Shaping a minibinder against the head-to-tail stopper

The site on the head-to-tail stopper poses a mixed chemical problem. Tryptophans on its strands and hydrophobic side chains on its loops offer surface to bury, but among them lie polar groups that need new partners if they lose contact with water. A 72-residue minibinder meets this site with its third and fourth helices. All structures and binding effects here are computed predictions, not experimental measurements.

Target sequence: MLPSFMAQPQTRKRYPLVSDHGSEVRDWAADPDEATFYGSVQPGTGTEDVVNRNGREIVKTVWAQPDSDVHDDDVVALPEGDFLVNGEPERWDTGVLDHMVIHLSRWEG

Starting binder: SLRMVLRAFKDMLEADSPDFVEDVKRFVRRAMEEDGSPEAQSFQILLYVESPNSMKEFVEEVVAQIEKKLAQ

A model of the two together, with the target as the first chain:
Amino acid sequence: MLPSFMAQPQTRKRYPLVSDHGSEVRDWAADPDEATFYGSVQPGTGTEDVVNRNGREIVKTVWAQPDSDVHDDDVVALPEGDFLVNGEPERWDTGVLDHMVIHLSRWEG
Amino acid sequence: SLRMVLRAFKDMLEADSPDFVEDVKRFVRRAMEEDGSPEAQSFQILLYVESPNSMKEFVEEVVAQIEKKLAQ
């Protein structure tokens, strides 16, 4: 579990799934469900983490409490705007400094 | 091992060097390089702490968590 001074309230948006030609996709035009989680937002680090994948570059990392309800395709709302969660968050459950790692990319939507 | 990490952190806290932040980060980097265990890798978060006061508070909390785990 992260120390409380490293764990600030953050907002997660989750857009509904809709069917599109037999597949489920996010409806980015709908109103999202919002939830609070706790973590520290850091600027993106390391040049090897810069990945141009469908116009997505990892620009921020969130060090979050280990039981945060955040998944791939969620959006994190920050003062500077909304950011897309890039990949399923990593879970670190060792009993010391338990946390999740959430990578964020710019939302181009 | 967790006991070696605990000792090192306690020694760095007691020394209270002007280089405390860099000393902690250097120790963490070496521990992660030498030990691929999830326990050693989870210390990576300390590499993102920049303030000496914040690092001191963080390392004190980590020491407390290690002591709690070793007492189980």

Each candidate is made from the working design, the best so far, which at first is the starting binder. Edits always refer to binder residues.

Q: Does Q65F improve predicted binding, or is it a liability?

A: It is a predicted liability and is dropped. Q65, on binder helix 4, hydrogen-bonds to the backbone of target M1 and L97. Phenylalanine cannot make those bonds, which may explain the loss, though the candidate has no reliable modelled pose.

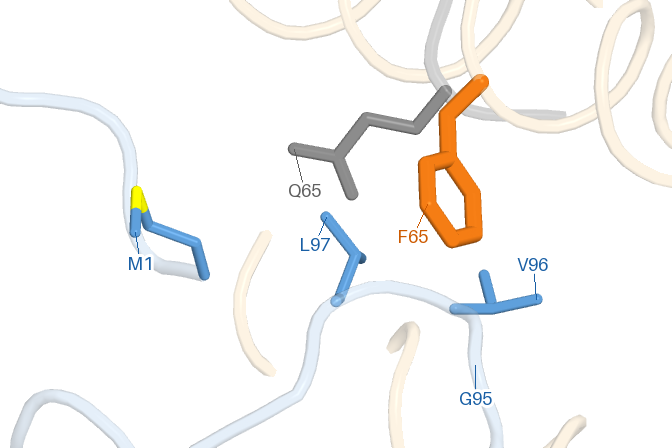
Q65F beside target M1, G95, V96 and L97, with the old side chain gray, the new one orange and target residues blue. The close-ups each come from a single predicted structure, whose polar contacts are dashed; the text follows the consensus of the predictions, so the two can differ.

Q: Will E57I let the binder engage the target more strongly?

A: No, about as strongly in the model, so the working design stands. Glutamate and isoleucine at this helix 4 position both rest against target F5, and the extra hydrophobicity seems to add little.

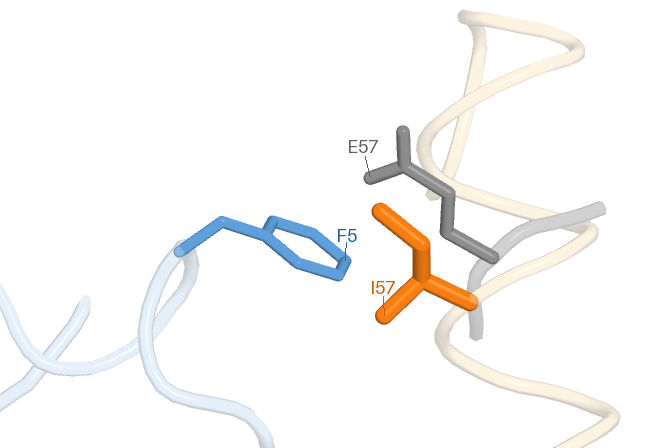
E57I beside target F5.

Q: How does E39D compare with the working design in predicted affinity?

A: It matches closely and is not adopted. E39, on binder helix 3, lies against target T94, which the shorter aspartate only grazes. That contact probably contributes little.

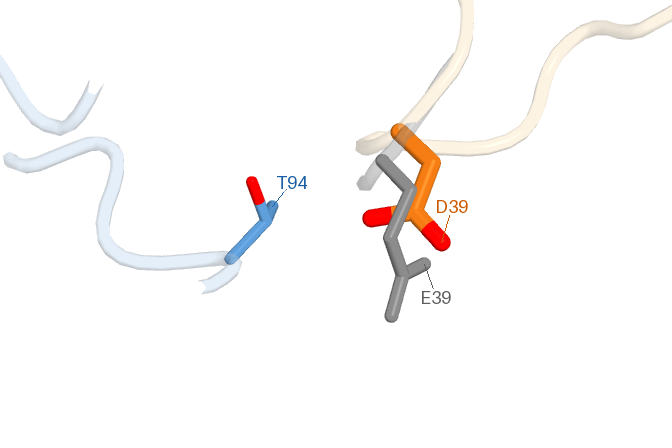
E39D beside target T94.

Q: How is predicted binding affected by Q65F/I66V?

A: Very negatively, and both edits are dropped. Binder Q65 bonds to the target backbone and I66 covers target V96, but neither replacement can be placed with confidence. The pair fares worse than Q65F alone, suggesting that the smaller valine costs useful packing as well.

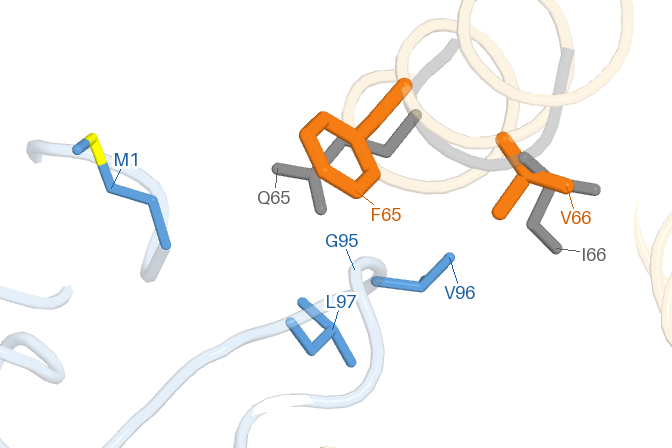
Q65F/I66V laid onto the working design's pose, with target M1, G95, V96 and L97.

Q: Is I66W expected to improve binding, or is it a liability?

A: It is a severe predicted liability, so I66 stays. The isoleucine sits against target V96, whereas the tryptophan candidate has no dependable pose. An indole ring may be too bulky to fit beside this target loop.

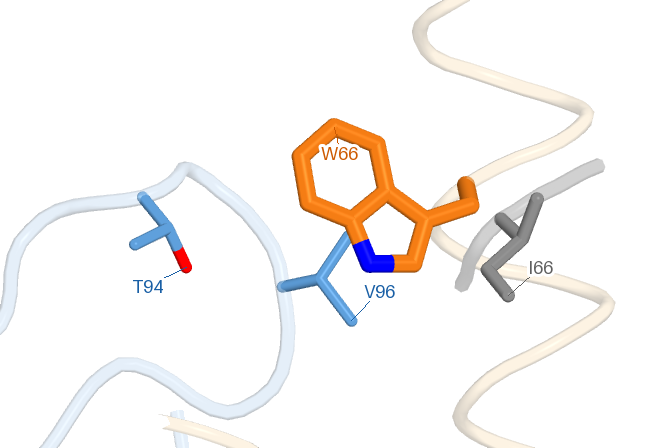
I66W beside target T94 and V96.

Q: Will I45Y/E57W make the binder hold the target more strongly?

A: No, less strongly by prediction, and the pair is set aside. I45, on binder helix 3, nestles against target M6 and W63, while binder E57 meets target F5. Two large rings could crowd these contacts, but their placement is uncertain and neither can be blamed alone.

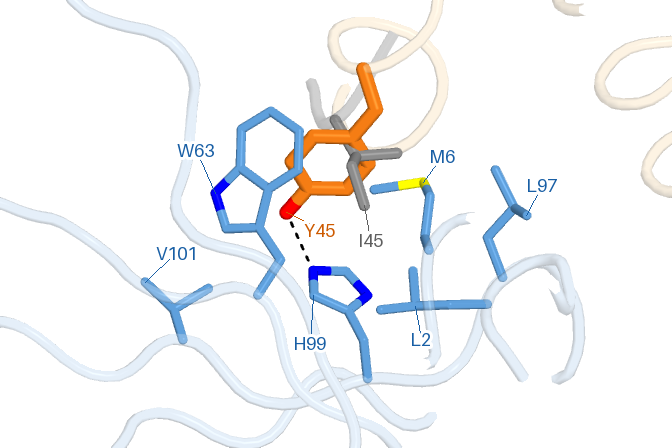
I45Y among target L2, M6, W63, L97, H99 and V101.

Q: How does the predicted affinity of I45F/E57D compare with the working design's?

A: It falls short and is not kept. The same contacts with target M6, W63 and F5 are at stake, and again no trustworthy pose emerges. Both candidates with a ring at binder position 45 lose ground, hinting that isoleucine fits better, though each also changes position 57.

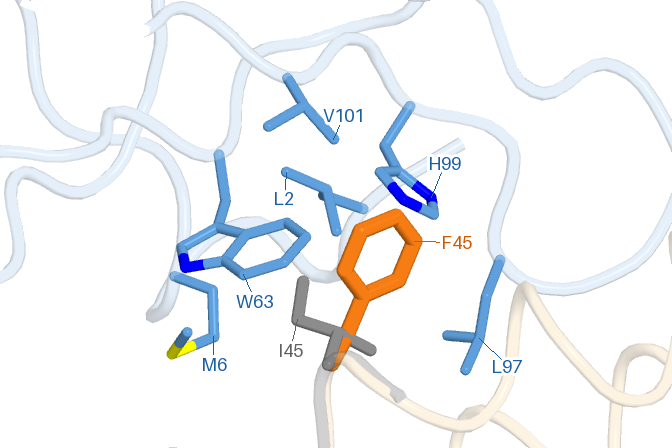
I45F laid onto the working design's pose, with target L2, M6, W63, L97, H99 and V101.

Q: What does E39S/K69N do to modelled binding?

A: Very little, and the working design is unchanged. Binder S39 only brushes target T94, where glutamate made fuller contact. Binder K69, on helix 4, hydrogen-bonds to the backbone of that threonine, while N69 leans on target V96 instead. Either the bond is dispensable or the new contact offsets its loss.

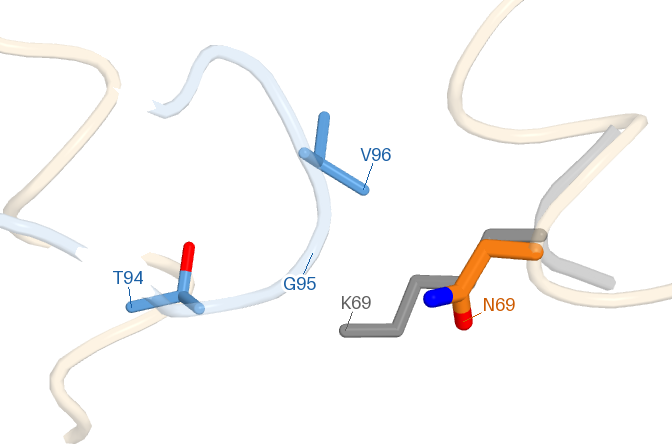
K69N beside target T94, G95 and V96.

Q: Does Q41K/Q44H improve binding, or is it a liability?

A: Neither; it is predicted to be neutral and is not carried forward. On binder helix 3, lysine at 41 lies against target W92 as glutamine does, plausibly through its methylene groups. Histidine at 44 gives up glutamine's contact with target W63 and finds no lasting substitute. The contacts do not explain why this costs so little.

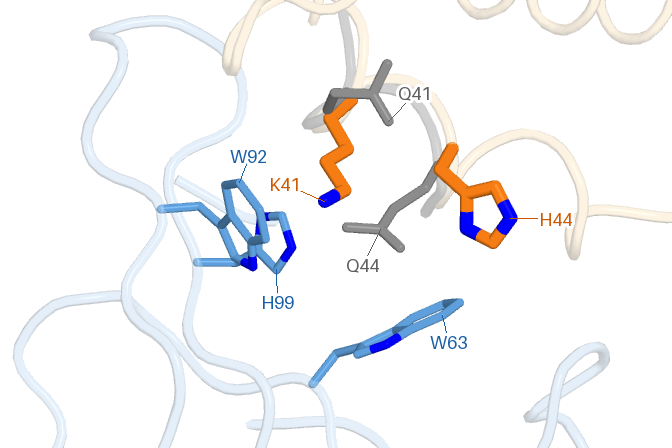
Q41K/Q44H beside target W63, W92 and H99.

Q: Will E61R let the binder engage the target more strongly?

A: No, less strongly in the model, so E61 stays. This helix 4 glutamate rests on target P3, and the arginine's position is unresolved. Its greater length, or its positive charge near the target's amino terminus, may be unfavorable.

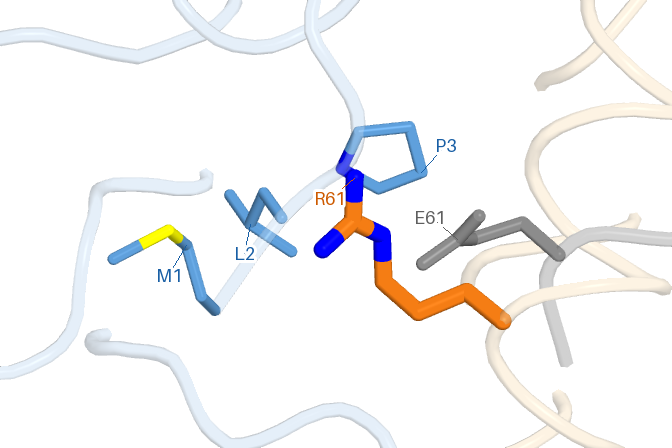
E61R beside target M1, L2 and P3.

Q: How does E57I/Q65S measure up to the working design in predicted affinity?

A: It falls far short and is dropped. Without a reliable pose, the fate of the contacts with target F5, M1 and L97 is unknown. E57I alone is about neutral, however, so suspicion falls on Q65S. Serine is polar but probably too short to reach the target backbone.

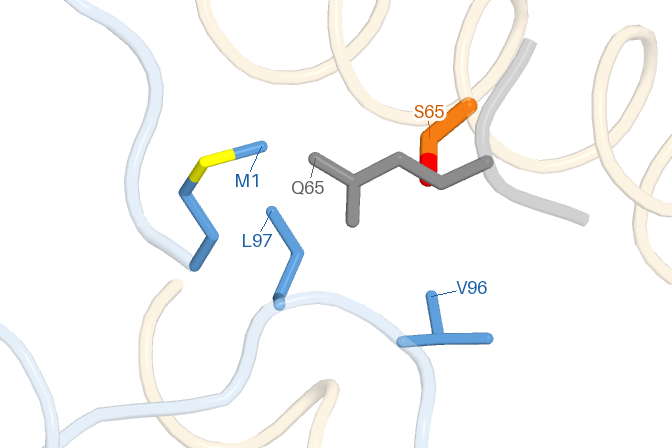
Q65S beside target M1, V96 and L97.

Q: How is computed binding affected by S54T/I66M?

A: It isn't, really, and neither edit is kept. On binder helix 4, T54 settles against target F5, which serine hardly reaches, and M66 preserves the contact with target V96. Elsewhere, binder Y48 loses touch with target Q42. Flexible methionine appears to be an acceptable substitute for isoleucine.

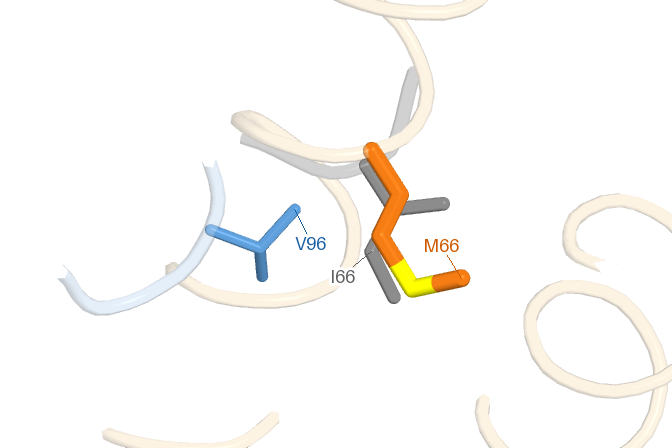
I66M beside target V96.

Q: Does Y48F/Q65N improve predicted binding, or is it a liability?

A: It improves predicted binding and becomes the working design. Without its hydroxyl, the helix 3 ring at 48 stays on target W63 and trades target Q42 for G46 and T47. The shorter amide at 65 exchanges bonds to the backbone of target M1 and L97 for one to that of V96, and also rests against that valine.

Binder E39 gains contact with target V96 too, while binder Q44 meets target W92 and hydrogen-bonds to target T47. The helices may be seating better, but the credit cannot be divided between the edits.

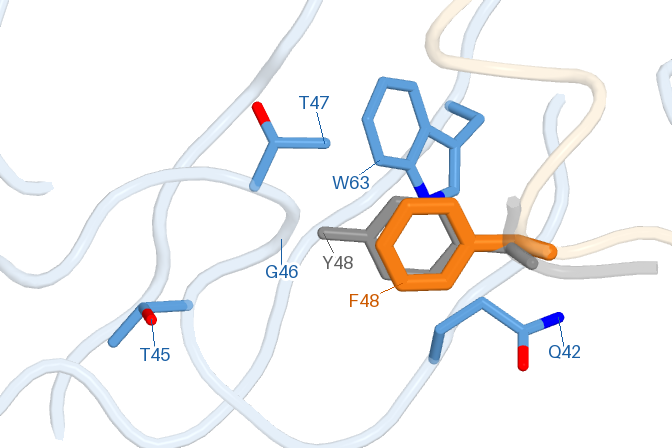
Y48F among target Q42, T45, G46, T47 and W63.

Q: Will S42Y/Q44N give the binder a stronger hold on the target?

A: No, a far weaker one is predicted, and the pair is discarded. Binder S42, on helix 3, skims target W92, T94, V96, L97 and H99. Binder Q44 hydrogen-bonds to target T47 and H99 and lies against W63, W92 and H99. The candidate cannot be positioned reliably; tyrosine may overfill a tight space, asparagine may lack reach, or both.

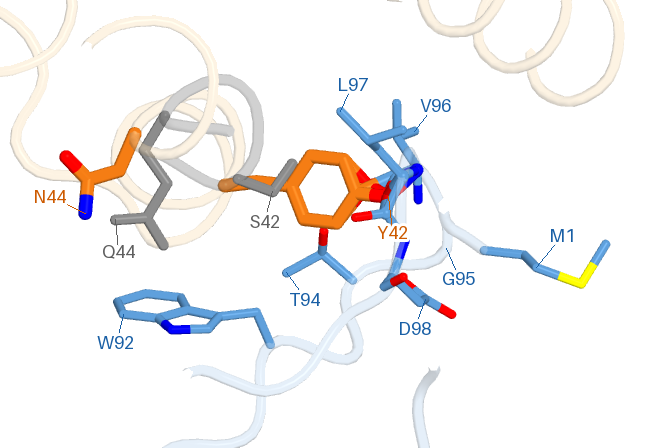
S42Y/Q44N with target M1, W92 and the stretch from T94 to D98.

Q: How does F58L compare with the working design in predicted affinity?

A: It outperforms the working design and takes its place. On binder helix 4, phenylalanine contacts target P3, F5, M6 and L97, whereas leucine keeps only P3 and F5. Lost contacts do not explain a gain, though a smaller hydrophobic side chain might relieve crowding.

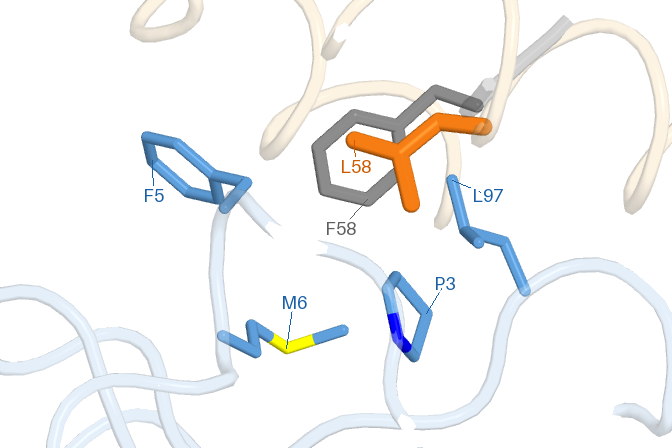
F58L among target P3, F5, M6 and L97.

Q: How is predicted binding affected by F43L/V62A?

A: Positively, and both edits join the working design. On binder helix 3, F43 presses on target V96, while L43 only grazes V96 and L97. On helix 4, alanine at 62 retains valine's contact with target L97. Binder S42 now touches and hydrogen-bonds to target T94, and binder E61 reaches target L97. Together, the smaller side chains may let this target loop settle closer.

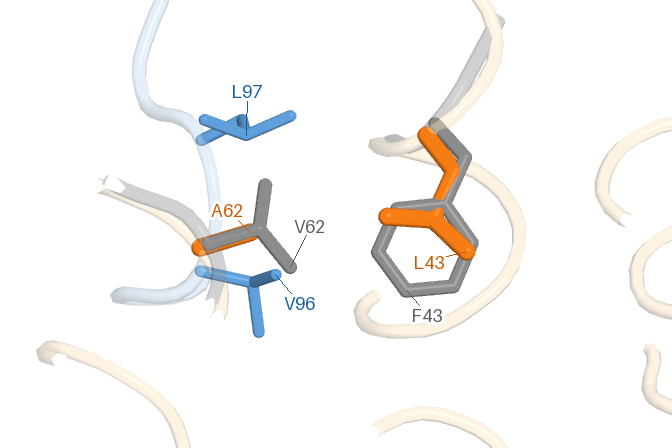
F43L/V62A beside target V96 and L97.

Q: Does P38K/Q44T improve modelled binding, or is it a liability?

A: It is a large predicted liability and is dropped. At binder position 38, on helix 3, proline and lysine alike scarcely meet target W92 and T94. Binder Q44 lies against target W63 and W92 and hydrogen-bonds to H99, while threonine keeps only a faint contact with W63. That loss is a plausible cause, although an effect of replacing proline cannot be excluded.

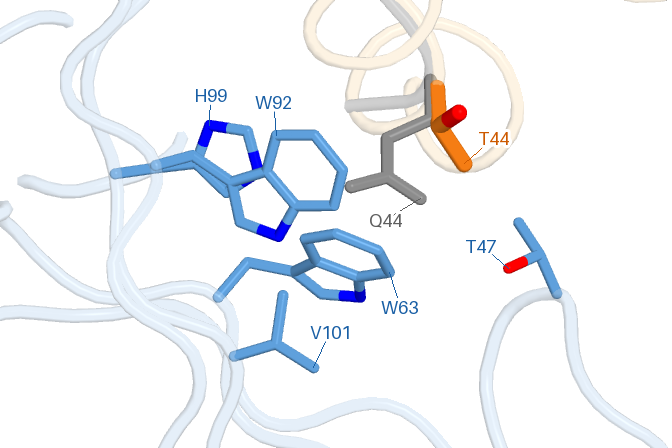
Q44T among target T47, W63, W92, H99 and V101.

The best design overall carries F43L/Y48F/F58L/V62A/Q65N. It is predicted to bind far better than the starting binder, and its interface is modelled with confidence.

Final binder: SLRMVLRAFKDMLEADSPDFVEDVKRFVRRAMEEDGSPEAQSLQILLFVESPNSMKELVEEAVANIEKKLAQ

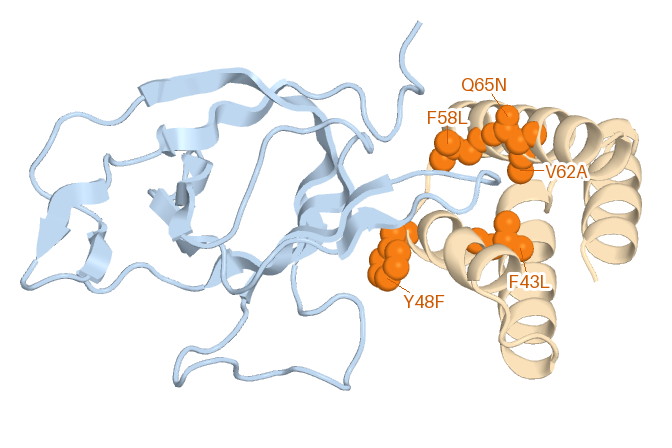
The final complex, with the target pale blue, the binder pale orange and side chains that differ from the start as orange spheres.

For this target, the predictions favor modestly sized hydrophobic side chains against the loops and amides long enough to reach their partners. Target V96 and L97 are met by binder L46, A62 and I66, with L43 nearby and methionine apparently tolerated at 66. Binder position 65 favors an amide that bonds to this loop's backbone, asparagine in the best design. Against target P3 and F5, leucine is preferred to phenylalanine at binder position 58.

On the strands, target W63 is covered by binder Q44, I45 and F48. In the best design, the glutamine also reaches target W92 and H99, and the small binder S42 bonds to target T94. Binder positions 39, 41, 54, 57 and 69 accept at least some substitutions with little predicted change.

The predictions argue against phenylalanine or serine at binder position 65, tryptophan at 66 and arginine at 61. Less directly, since the evidence comes from paired edits, they also disfavor aromatic rings at 42 and 45, valine at 66, and shortening Q44 to asparagine or threonine.